# Nanobody design against a bacterial putative pterin-4-alpha-carbinolamine dehydratase

Target: MSQLLTDGEIDAALAELPHWHRAGRSLVRTIEAPTFPDAIALVDRVAVVAEEANHHPDIDIRWRKVTFALSTHSAGGITESDPALARRIDEEARHSGP

Starting nanobody, numbered sequentially: QVQLQESGGGLVQTGGSLRLSCKASGRTLSKSNVAWSRQAPGKQREFVASIYSSEGEIYYSGSVKGRFTVSRDNAKETVYLQMNDLKPEDSAVYYCAAAFLVRSRDLYYDELYWGRGTQVTVSS

Here is the predicted structure of the unmutated complex.
Amino acid sequence: MSQLLTDGEIDAALAELPHWHRAGRSLVRTIEAPTFPDAIALVDRVAVVAEEANHHPDIDIRWRKVTFALSTHSAGGITESDPALARRIDEEARHSGP
Amino acid sequence: QVQLQESGGGLVQTGGSLRLSCKASGRTLSKSNVAWSRQAPGKQREFVASIYSSEGEIYYSGSVKGRFTVSRDNAKETVYLQMNDLKPEDSAVYYCAAAFLVRSRDLYYDELYWGRGTQVTVSS
């Protein structure tokens, strides 16, 4: 059973995740893709990573904007799994080119 | 090459104020997500505040909320951290980080850049 992170632990994790912020019991990032198909492609890449980690984000897609909200529902808040998935999502959002 | 530069640190008495600045060379900050963090000796670096490019949303850690204010001046391409009612526990090296959206060919991605930090010391 994963333990909830303390506020200090969350702030330490967020210091390394400048794209993310805390919203209540979640870590949140919104990414604006160049096009709607690019937004969907990002979601598809994140889906693979989430399934491998057995930890899944809430995903909201509004045209070109994709919002990922990370929380550990079974624990009722933010656990170490949430910043871990955030790092994986950041990797998928970042590319070196073709 | 993008470099971030913090400035405005220094020595101040308890209850005083300082204003930190974050500027980028080679890129603008007008559309960037910018986050401030700090690290005191012997402690982990911790989140302080951030300002997002999308709708200009601003977030604060619980330890600074109500005392610190983040703002963005697009004309000067600068993000500020106004620190009021400073306490000795606010003494730390303060860092800014910025994410710049880069589009290469048909790919979309972010690049993350970090500053070298500025020292803030709050005396009794």

All structures and binding outcomes here were computed, and none was measured experimentally.

## Candidate 1

The binder's Asn33 (CDR1) went to Gly, Glu55 (CDR2) to Lys and Asp110 (CDR3) to Ser. Asn33 had grazed target His19, Glu55 had no stable partner, and Asp110 had rested against target His19 and formed a salt bridge with Arg29. Computed binding fell sharply, so the starting design remained the current lead. No reliable pose emerged; removing the salt bridge may have contributed.

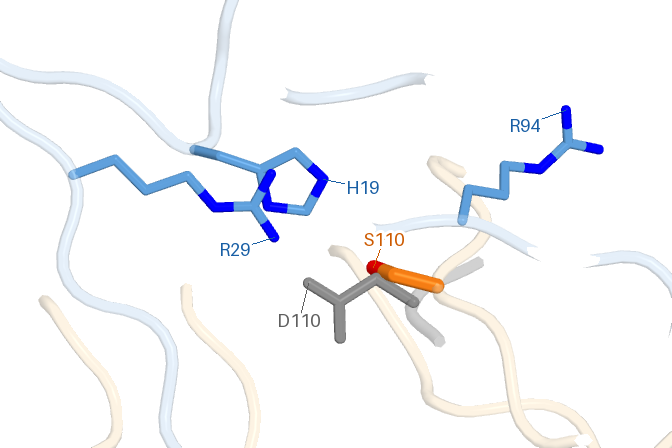
Asp110 to Ser, overlaid on the earlier pose near target His19, Arg29 and Arg94 (old side chain gray, new orange, target blue). Dashes in these pictures mark polar contacts in a single prediction; some don't hold up in repeat predictions, and the text doesn't count them.

## Candidate 2

In CDR3, Leu101 became Asp, Arg103 became Val and Leu112 became Ile. Only Leu112 had held a contact, with target Pro18. The candidate outperformed in silico and became the current lead. Asp101 formed a salt bridge with target Arg29, a hydrogen bond to His19 and a backbone pairing with Glu32. Val103 met target Pro34, and Ile112 covered Pro18 and His19. Complementary charge and compact nonpolar packing could both have helped.

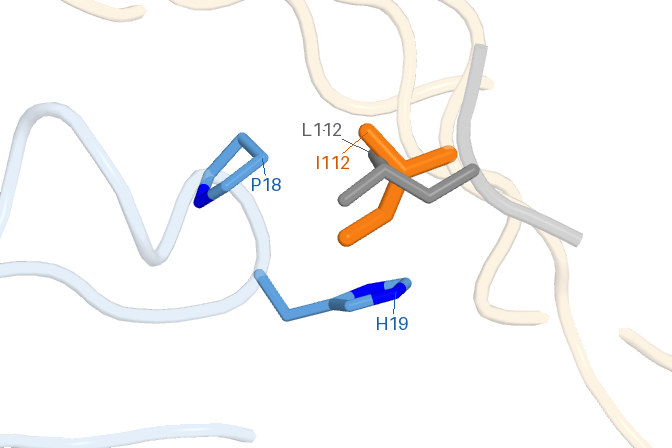
Leu112 to Ile beside target Pro18 and His19.

## Candidate 3

Ile58 to Thr (CDR2) and Leu107 to Ser (CDR3) replaced residues with no lasting target contact. Predicted binding was about level, and the lead stayed. Ser107 brushed target Pro98, while the hydrogen bonds from Arg45 to target Ala15 and Asp101 to target His19 lapsed. Both replaced positions seemed peripheral.

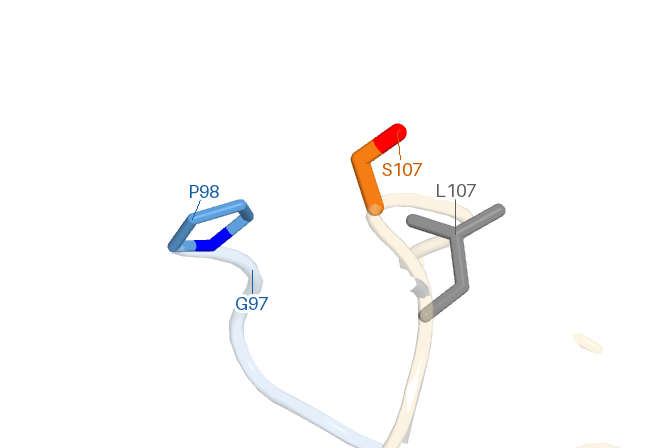
Leu107 to Ser near target Gly97 and Pro98, with the old binder overlaid on the new pose.

## Candidate 4

Asn33 to Asp came with Ala99 to Val and Asp101 to Ser in CDR3. Asn33 had skimmed target Pro18 and His19, Ala99 had packed against both, and Asp101 had engaged target His19, Arg29 and Glu32. The candidate underperformed badly in silico. Val99 kept its packing, but Asp33 and Ser101 held nothing. Short, neutral serine cannot form the salt bridge, a plausible part of the loss.

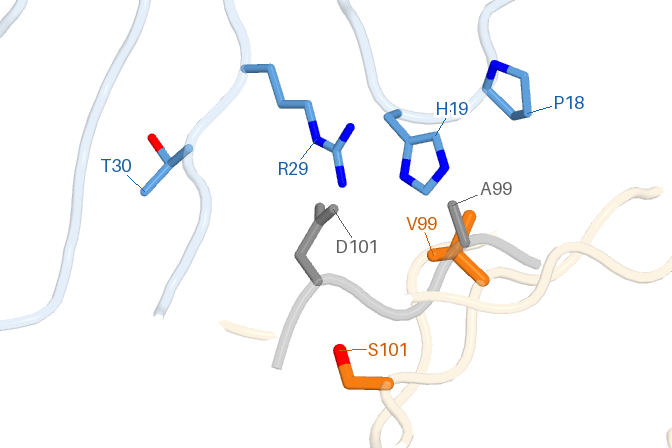
Ala99 to Val and Asp101 to Ser near target Pro18, His19, Arg29 and Thr30.

## Candidate 5

Asn33, at the edge of target Pro18 and His19, became Leu. CDR3's Arg105, lightly touching target Pro34, Thr35 and Asp38, became Gly. The pair was predicted to weaken binding greatly and gave no dependable pose. Such faint contacts explained little, though either replacement might have disturbed a loop's shape.

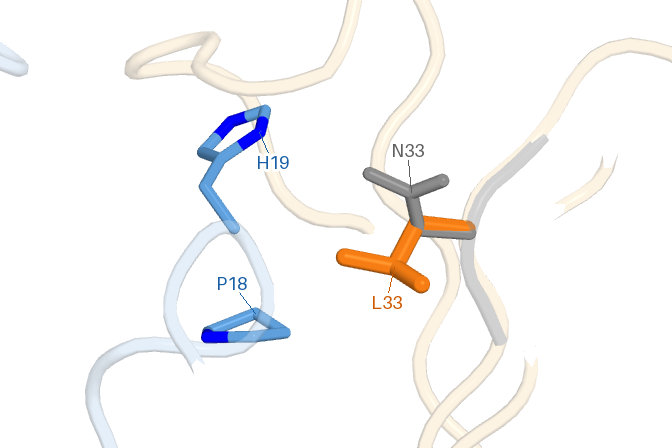
Asn33 to Leu, overlaid on the earlier pose beside target Pro18 and His19.

## Candidate 6

The replacements were Asn33 to Tyr, Val103 to Ser and Tyr108 to Asn. Asn33 had bordered target Pro18 and His19, and Val103 had rested on Pro34. Tyr108, in CDR3, had packed against target Pro34, Asp38 and His95, hydrogen bonding to the backbones of the latter two. Computed binding dropped steeply, and the pose was uncertain. Lost CDR3 packing or added bulk at position 33 could have been responsible.

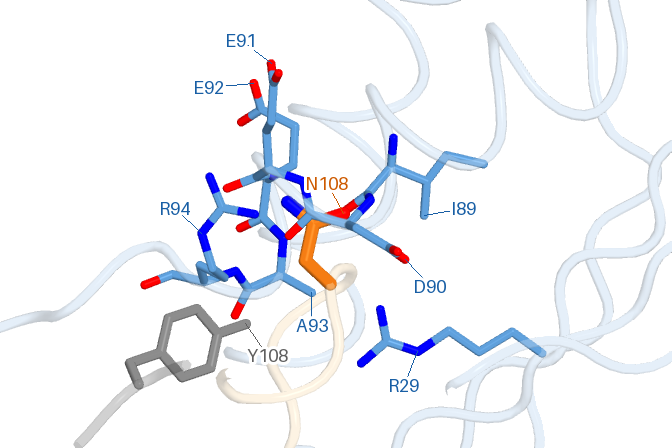
Tyr108 to Asn, overlaid on the earlier pose near target Arg29 and Ile89 through Arg94.

## Candidate 7

Ser50 to Val (CDR2) accompanied Ala99 to Leu and Tyr108 to Asn. Ser50 had been unengaged, Ala99 had covered target Pro18 and His19, and Tyr108 had spanned Pro34, Asp38 and His95. This candidate fared much worse in silico. Leu99 retained its contacts and Val50 grazed target His21, but Asn108 lost touch. Tyr52 and Tyr59 also lost hydrogen bonds around target His21, suggesting that the larger side chains had shifted the fit.

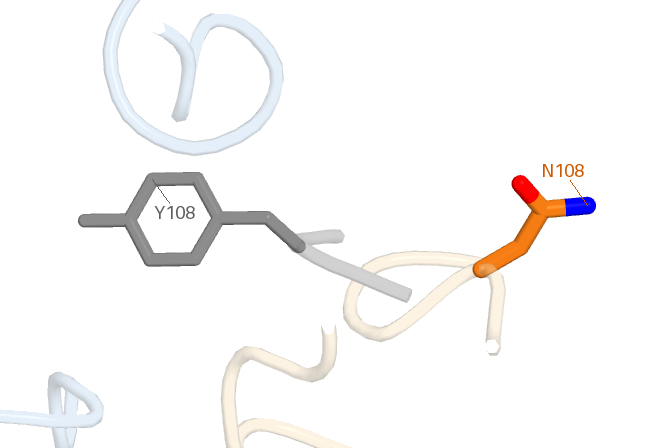
Tyr108 to Asn, with the old binder overlaid on the new pose and no target residue close enough to draw.

## Candidate 8

In CDR3, the unengaged Asp106 became Tyr, and Ile112, seated on target Pro18 and His19, became Phe. Predicted binding went far down, leaving no trustworthy pose. A rigid ring may have crowded a site that accommodated Leu and Ile, although Tyr106 could not be excluded.

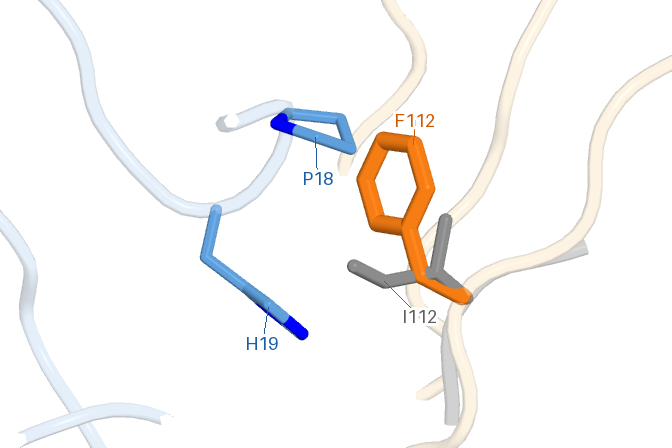
Ile112 to Phe, overlaid on the earlier pose beside target Pro18 and His19.

## Candidate 9

Asn33 went to Ser, Ala97 (CDR3) to Phe and Ile112 back to Leu. All had touched target Pro18, and Asn33 and Ile112 also His19, with Asn33 only marginally involved. The set was predicted to weaken binding severely, and its placement was unreliable. Since the starting design had carried Leu112, crowding by Phe97 or the loss of Asn33 seemed likelier causes.

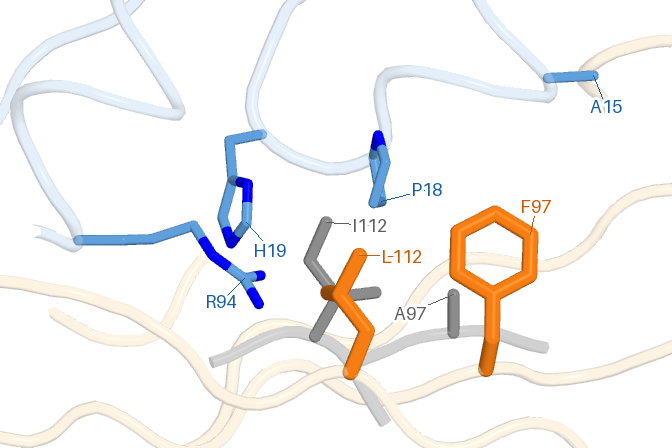
Ile112 to Leu and Ala97 to Phe near target Ala15, Pro18, His19 and Arg94.

## Candidate 10

Arg105 to Asn and Tyr109 to Leu altered light CDR3 contacts, the former with target Pro34, Thr35 and Asp38, the latter with Ala93 and His95. Computed binding barely moved, and the lead was retained. Neither new residue held the target, and Tyr108 left target His95, so these contacts appeared dispensable.

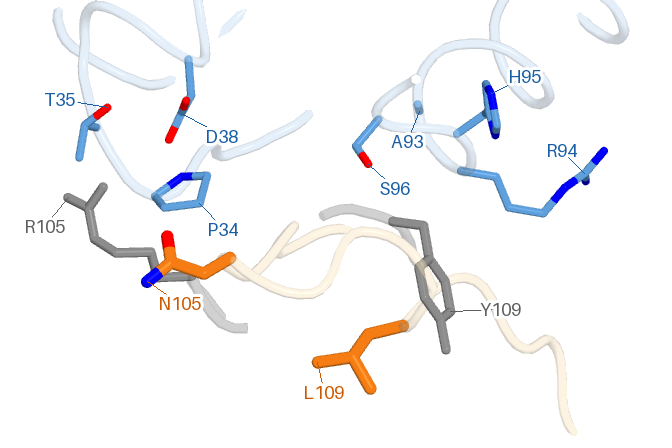
Arg105 to Asn and Tyr109 to Leu near target Pro34, Asp38, Ala93 and His95.

## Candidate 11

Ile58 to Thr and Leu107 to Ser, both at unengaged positions, returned alongside Phe100 to Tyr in CDR3. Phe100 had just reached target His19. Computed binding went up, making this the current lead. Comparison with candidate 3 pointed to Tyr100, but the contacts did not explain why: it still only grazed His19, and Tyr52 lost a hydrogen bond to target Trp20.

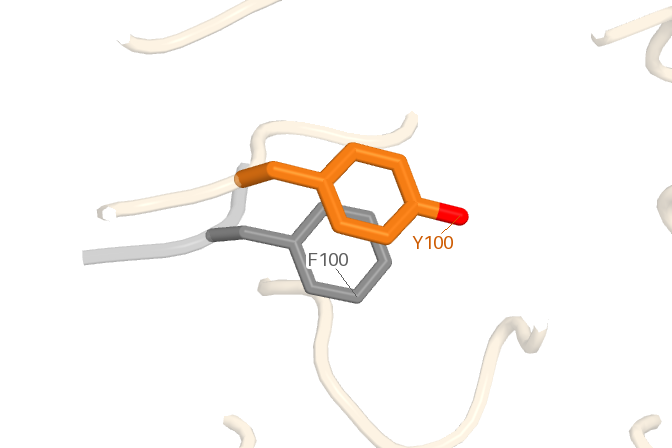
Phe100 to Tyr, with no target residue close enough to draw.

## Candidate 12

In CDR2, Tyr52 became Trp and the unengaged Ser54 became Glu. Tyr52 had hydrogen bonded to target His21 and the His19 backbone, and had leaned on His21. The candidate roughly matched the lead in silico and was not adopted. Trp52 packed against target His21 and Thr30, while Asp101 and Val103 gained backbone bonds to target Glu32, perhaps offsetting the lost hydrogen bonds.

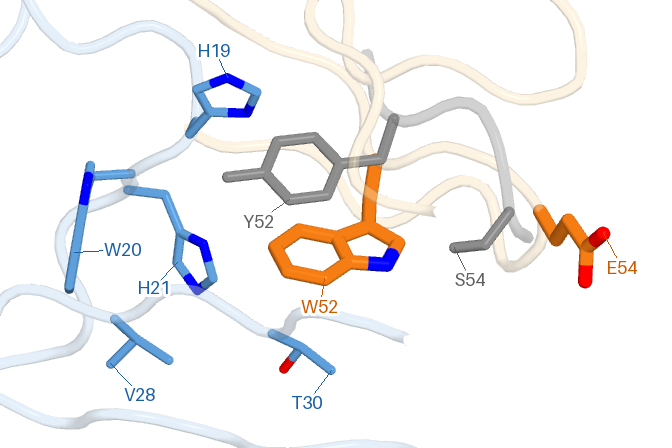
Tyr52 to Trp and Ser54 to Glu near target His19, His21 and Thr30.

## Candidate 13

Tyr108, without a stable contact in this lead, became Pro. Asp110, which had hydrogen bonded to target His19 and paired with Arg29, became Tyr. Together they were predicted to weaken binding. Tyr110 lay against target Arg94 and Pro108 held nothing, while Val102 reached target Glu32. The new packing probably could not make up for the lost charge, and proline may have constrained the loop.

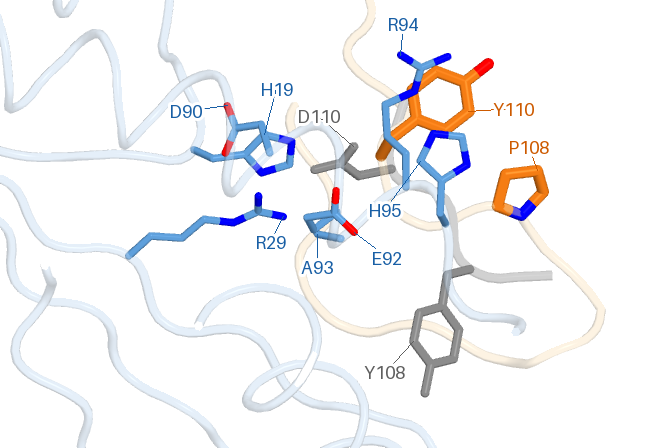
Asp110 to Tyr and Tyr108 to Pro near target His19, Arg29, Arg94 and His95.

## Candidate 14

Ala35 (CDR1) went to Ile, with Val102 to Ile and Asp106 to Leu in CDR3. Ala35 had sat on target Pro18, Val102 had brushed Ala93, and Asp106 had been free. The candidate underperformed in silico. Only Ile35 held contact, still with Pro18, and may have wedged its neighbors away: Ala97 left target Pro18 and Ala99 left His19. Asp110 gained a salt bridge to target Arg94, but Glu46 approached the like-charged target Asp11.

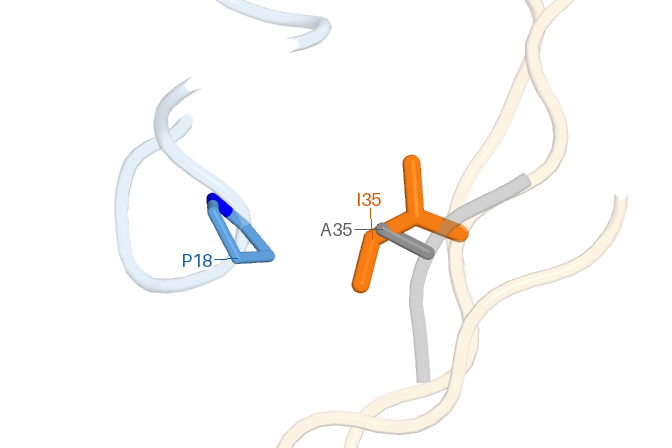
Ala35 to Ile beside target Pro18.

## Candidate 15

Tyr59 (CDR2) became Pro, Tyr109 became Ile and Asp110 became Tyr. They had respectively packed against target His21, skimmed Arg94, and bonded to His19 and Arg29. Computed binding went down heavily. Pro59 still touched target His21, Ile109 disengaged, and Tyr110 again traded polar bonds for packing against Arg94. Proline in a binder strand may have compounded that loss.

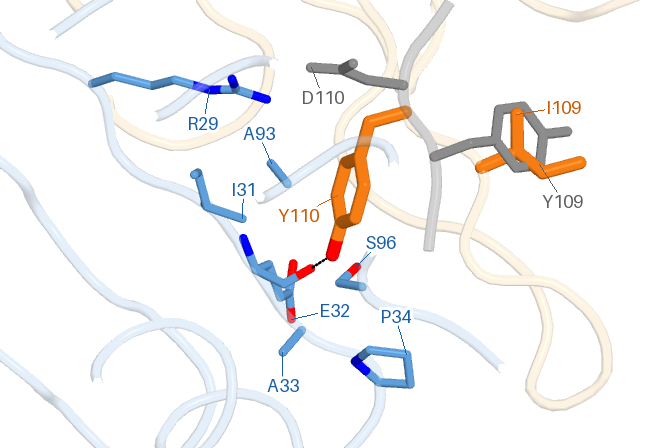
Asp110 to Tyr and Tyr109 to Ile near target Arg29, Glu32, Pro34 and Ala93.

## Candidate 16

Ala35, on target Pro18, became Val. Tyr52, which had engaged target His21 and the His19 backbone, became Arg. The pair was predicted to strengthen binding and became the current lead. Val35 stayed on Pro18, though Ala97 left it, and Arg52 kept only the His19 bond. Asp101 and Val103 paired with the backbone of target Glu32, and Val102 packed against it. Valine may have filled space without isoleucine's extra bulk, but neither replacement was tried alone.

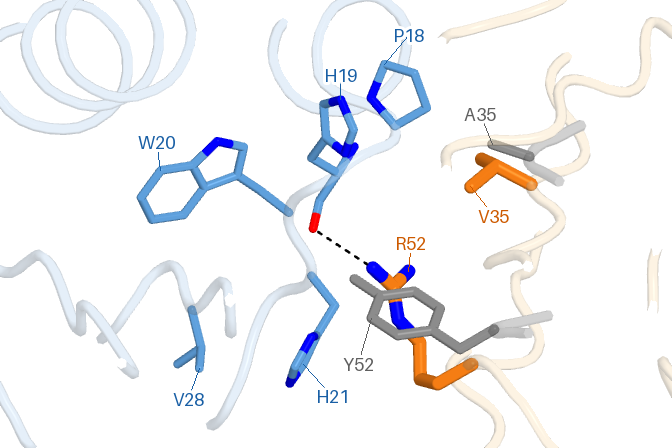
Tyr52 to Arg and Ala35 to Val near target Pro18, His19 and His21.

## Candidate 17

Asn33 went to Leu and Ala99 to Ser. Both had adjoined target Pro18 and His19, Asn33 only loosely. In silico, the candidate fell far behind. Leu33 packed against target His19 and Ser99 hydrogen bonded to it, but Asp101 lost its bonds to His19 and Arg29. The new contacts may have displaced more valuable ones.

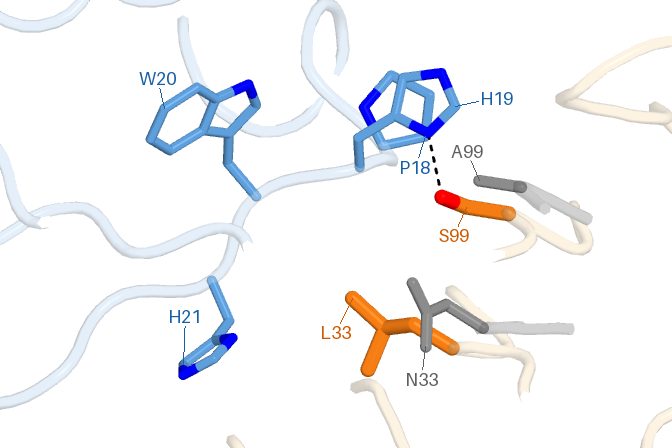
Ala99 to Ser and Asn33 to Leu near target Pro18, His19, Trp20 and His21.

## Candidate 18

Arg52 became Asp, Tyr100 reverted to Phe and Tyr108 became Met. They had respectively bonded to the target His19 backbone, grazed His19 and Arg29, and packed against Arg94 and His95. Predicted binding was essentially unchanged, so the lead stood. Asp52 and Met108 disengaged, Phe100 still brushed His19, and Tyr59 and Asp101 lost hydrogen bonds. The contacts did not explain this tolerance, which suggested that none of the replaced residues was essential here.

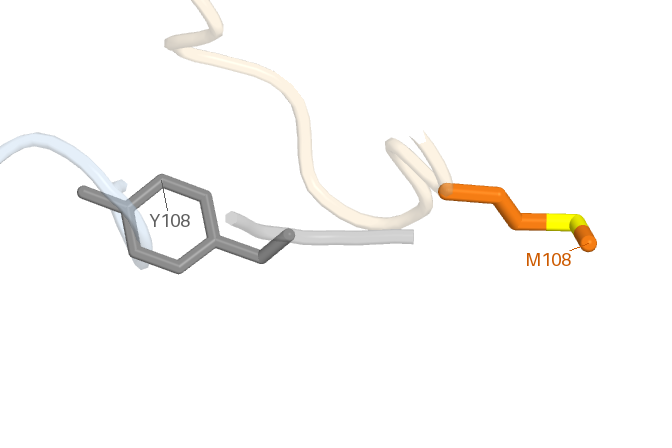
Tyr108 to Met, with the old binder overlaid on the new pose and no target residue close enough to draw.

## The resulting design

Candidate 16 was best overall, far outperforming the starting design in silico with a confidently modelled interface. It carried Val35, Arg52, Thr58, Tyr100, Asp101, Val103, Ser107 and Ile112.

Final sequence: QVQLQESGGGLVQTGGSLRLSCKASGRTLSKSNVVWSRQAPGKQREFVASIRSSEGETYYSGSVKGRFTVSRDNAKETVYLQMNDLKPEDSAVYYCAAAYDVVSRDSYYDEIYWGRGTQVTVSS

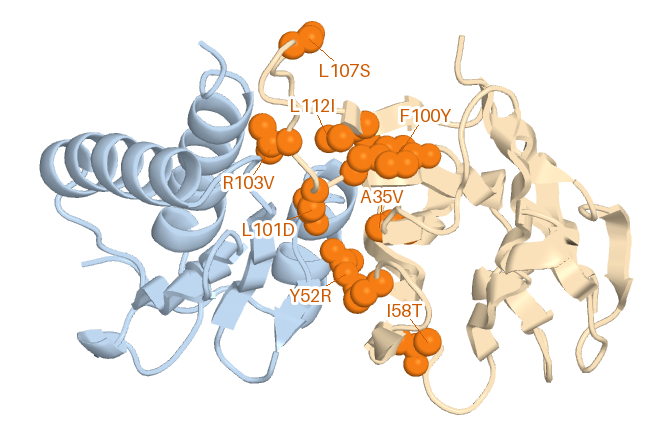
The final complex, with the target pale blue, the binder pale orange and side chains that differ from the start as orange spheres.

## What the predictions favored

Around target Pro18 and His19, the predictions favored compact nonpolar side chains: the binder's Val35, Ala99 and Ile112, beside framework Trp114. Framework Arg45, Glu46 and Phe47 lay along the target helix from Asp11 to Ala15, and Tyr59 met target His21.

The target's arginines suited acidic partners, with Asp101 finally facing Arg29 and Asp110 facing Arg94. Binder residues 101 to 103 followed target Glu32 through backbone bonds, placing a small hydrophobic Val103 on Pro34. Binder positions 52, 58 and 107 appeared permissive, and Tyr100 helped predicted binding in one setting.

Every candidate that replaced Asn33, Ala99, Asp101 or Asp110 lost computed binding, as did those with Phe at 97 or 112, or Asn at 108. These replacements always came with others, so individual blame remained uncertain. The predictions nevertheless favored keeping Asn33 and both aspartates, and avoiding added bulk against target Pro18.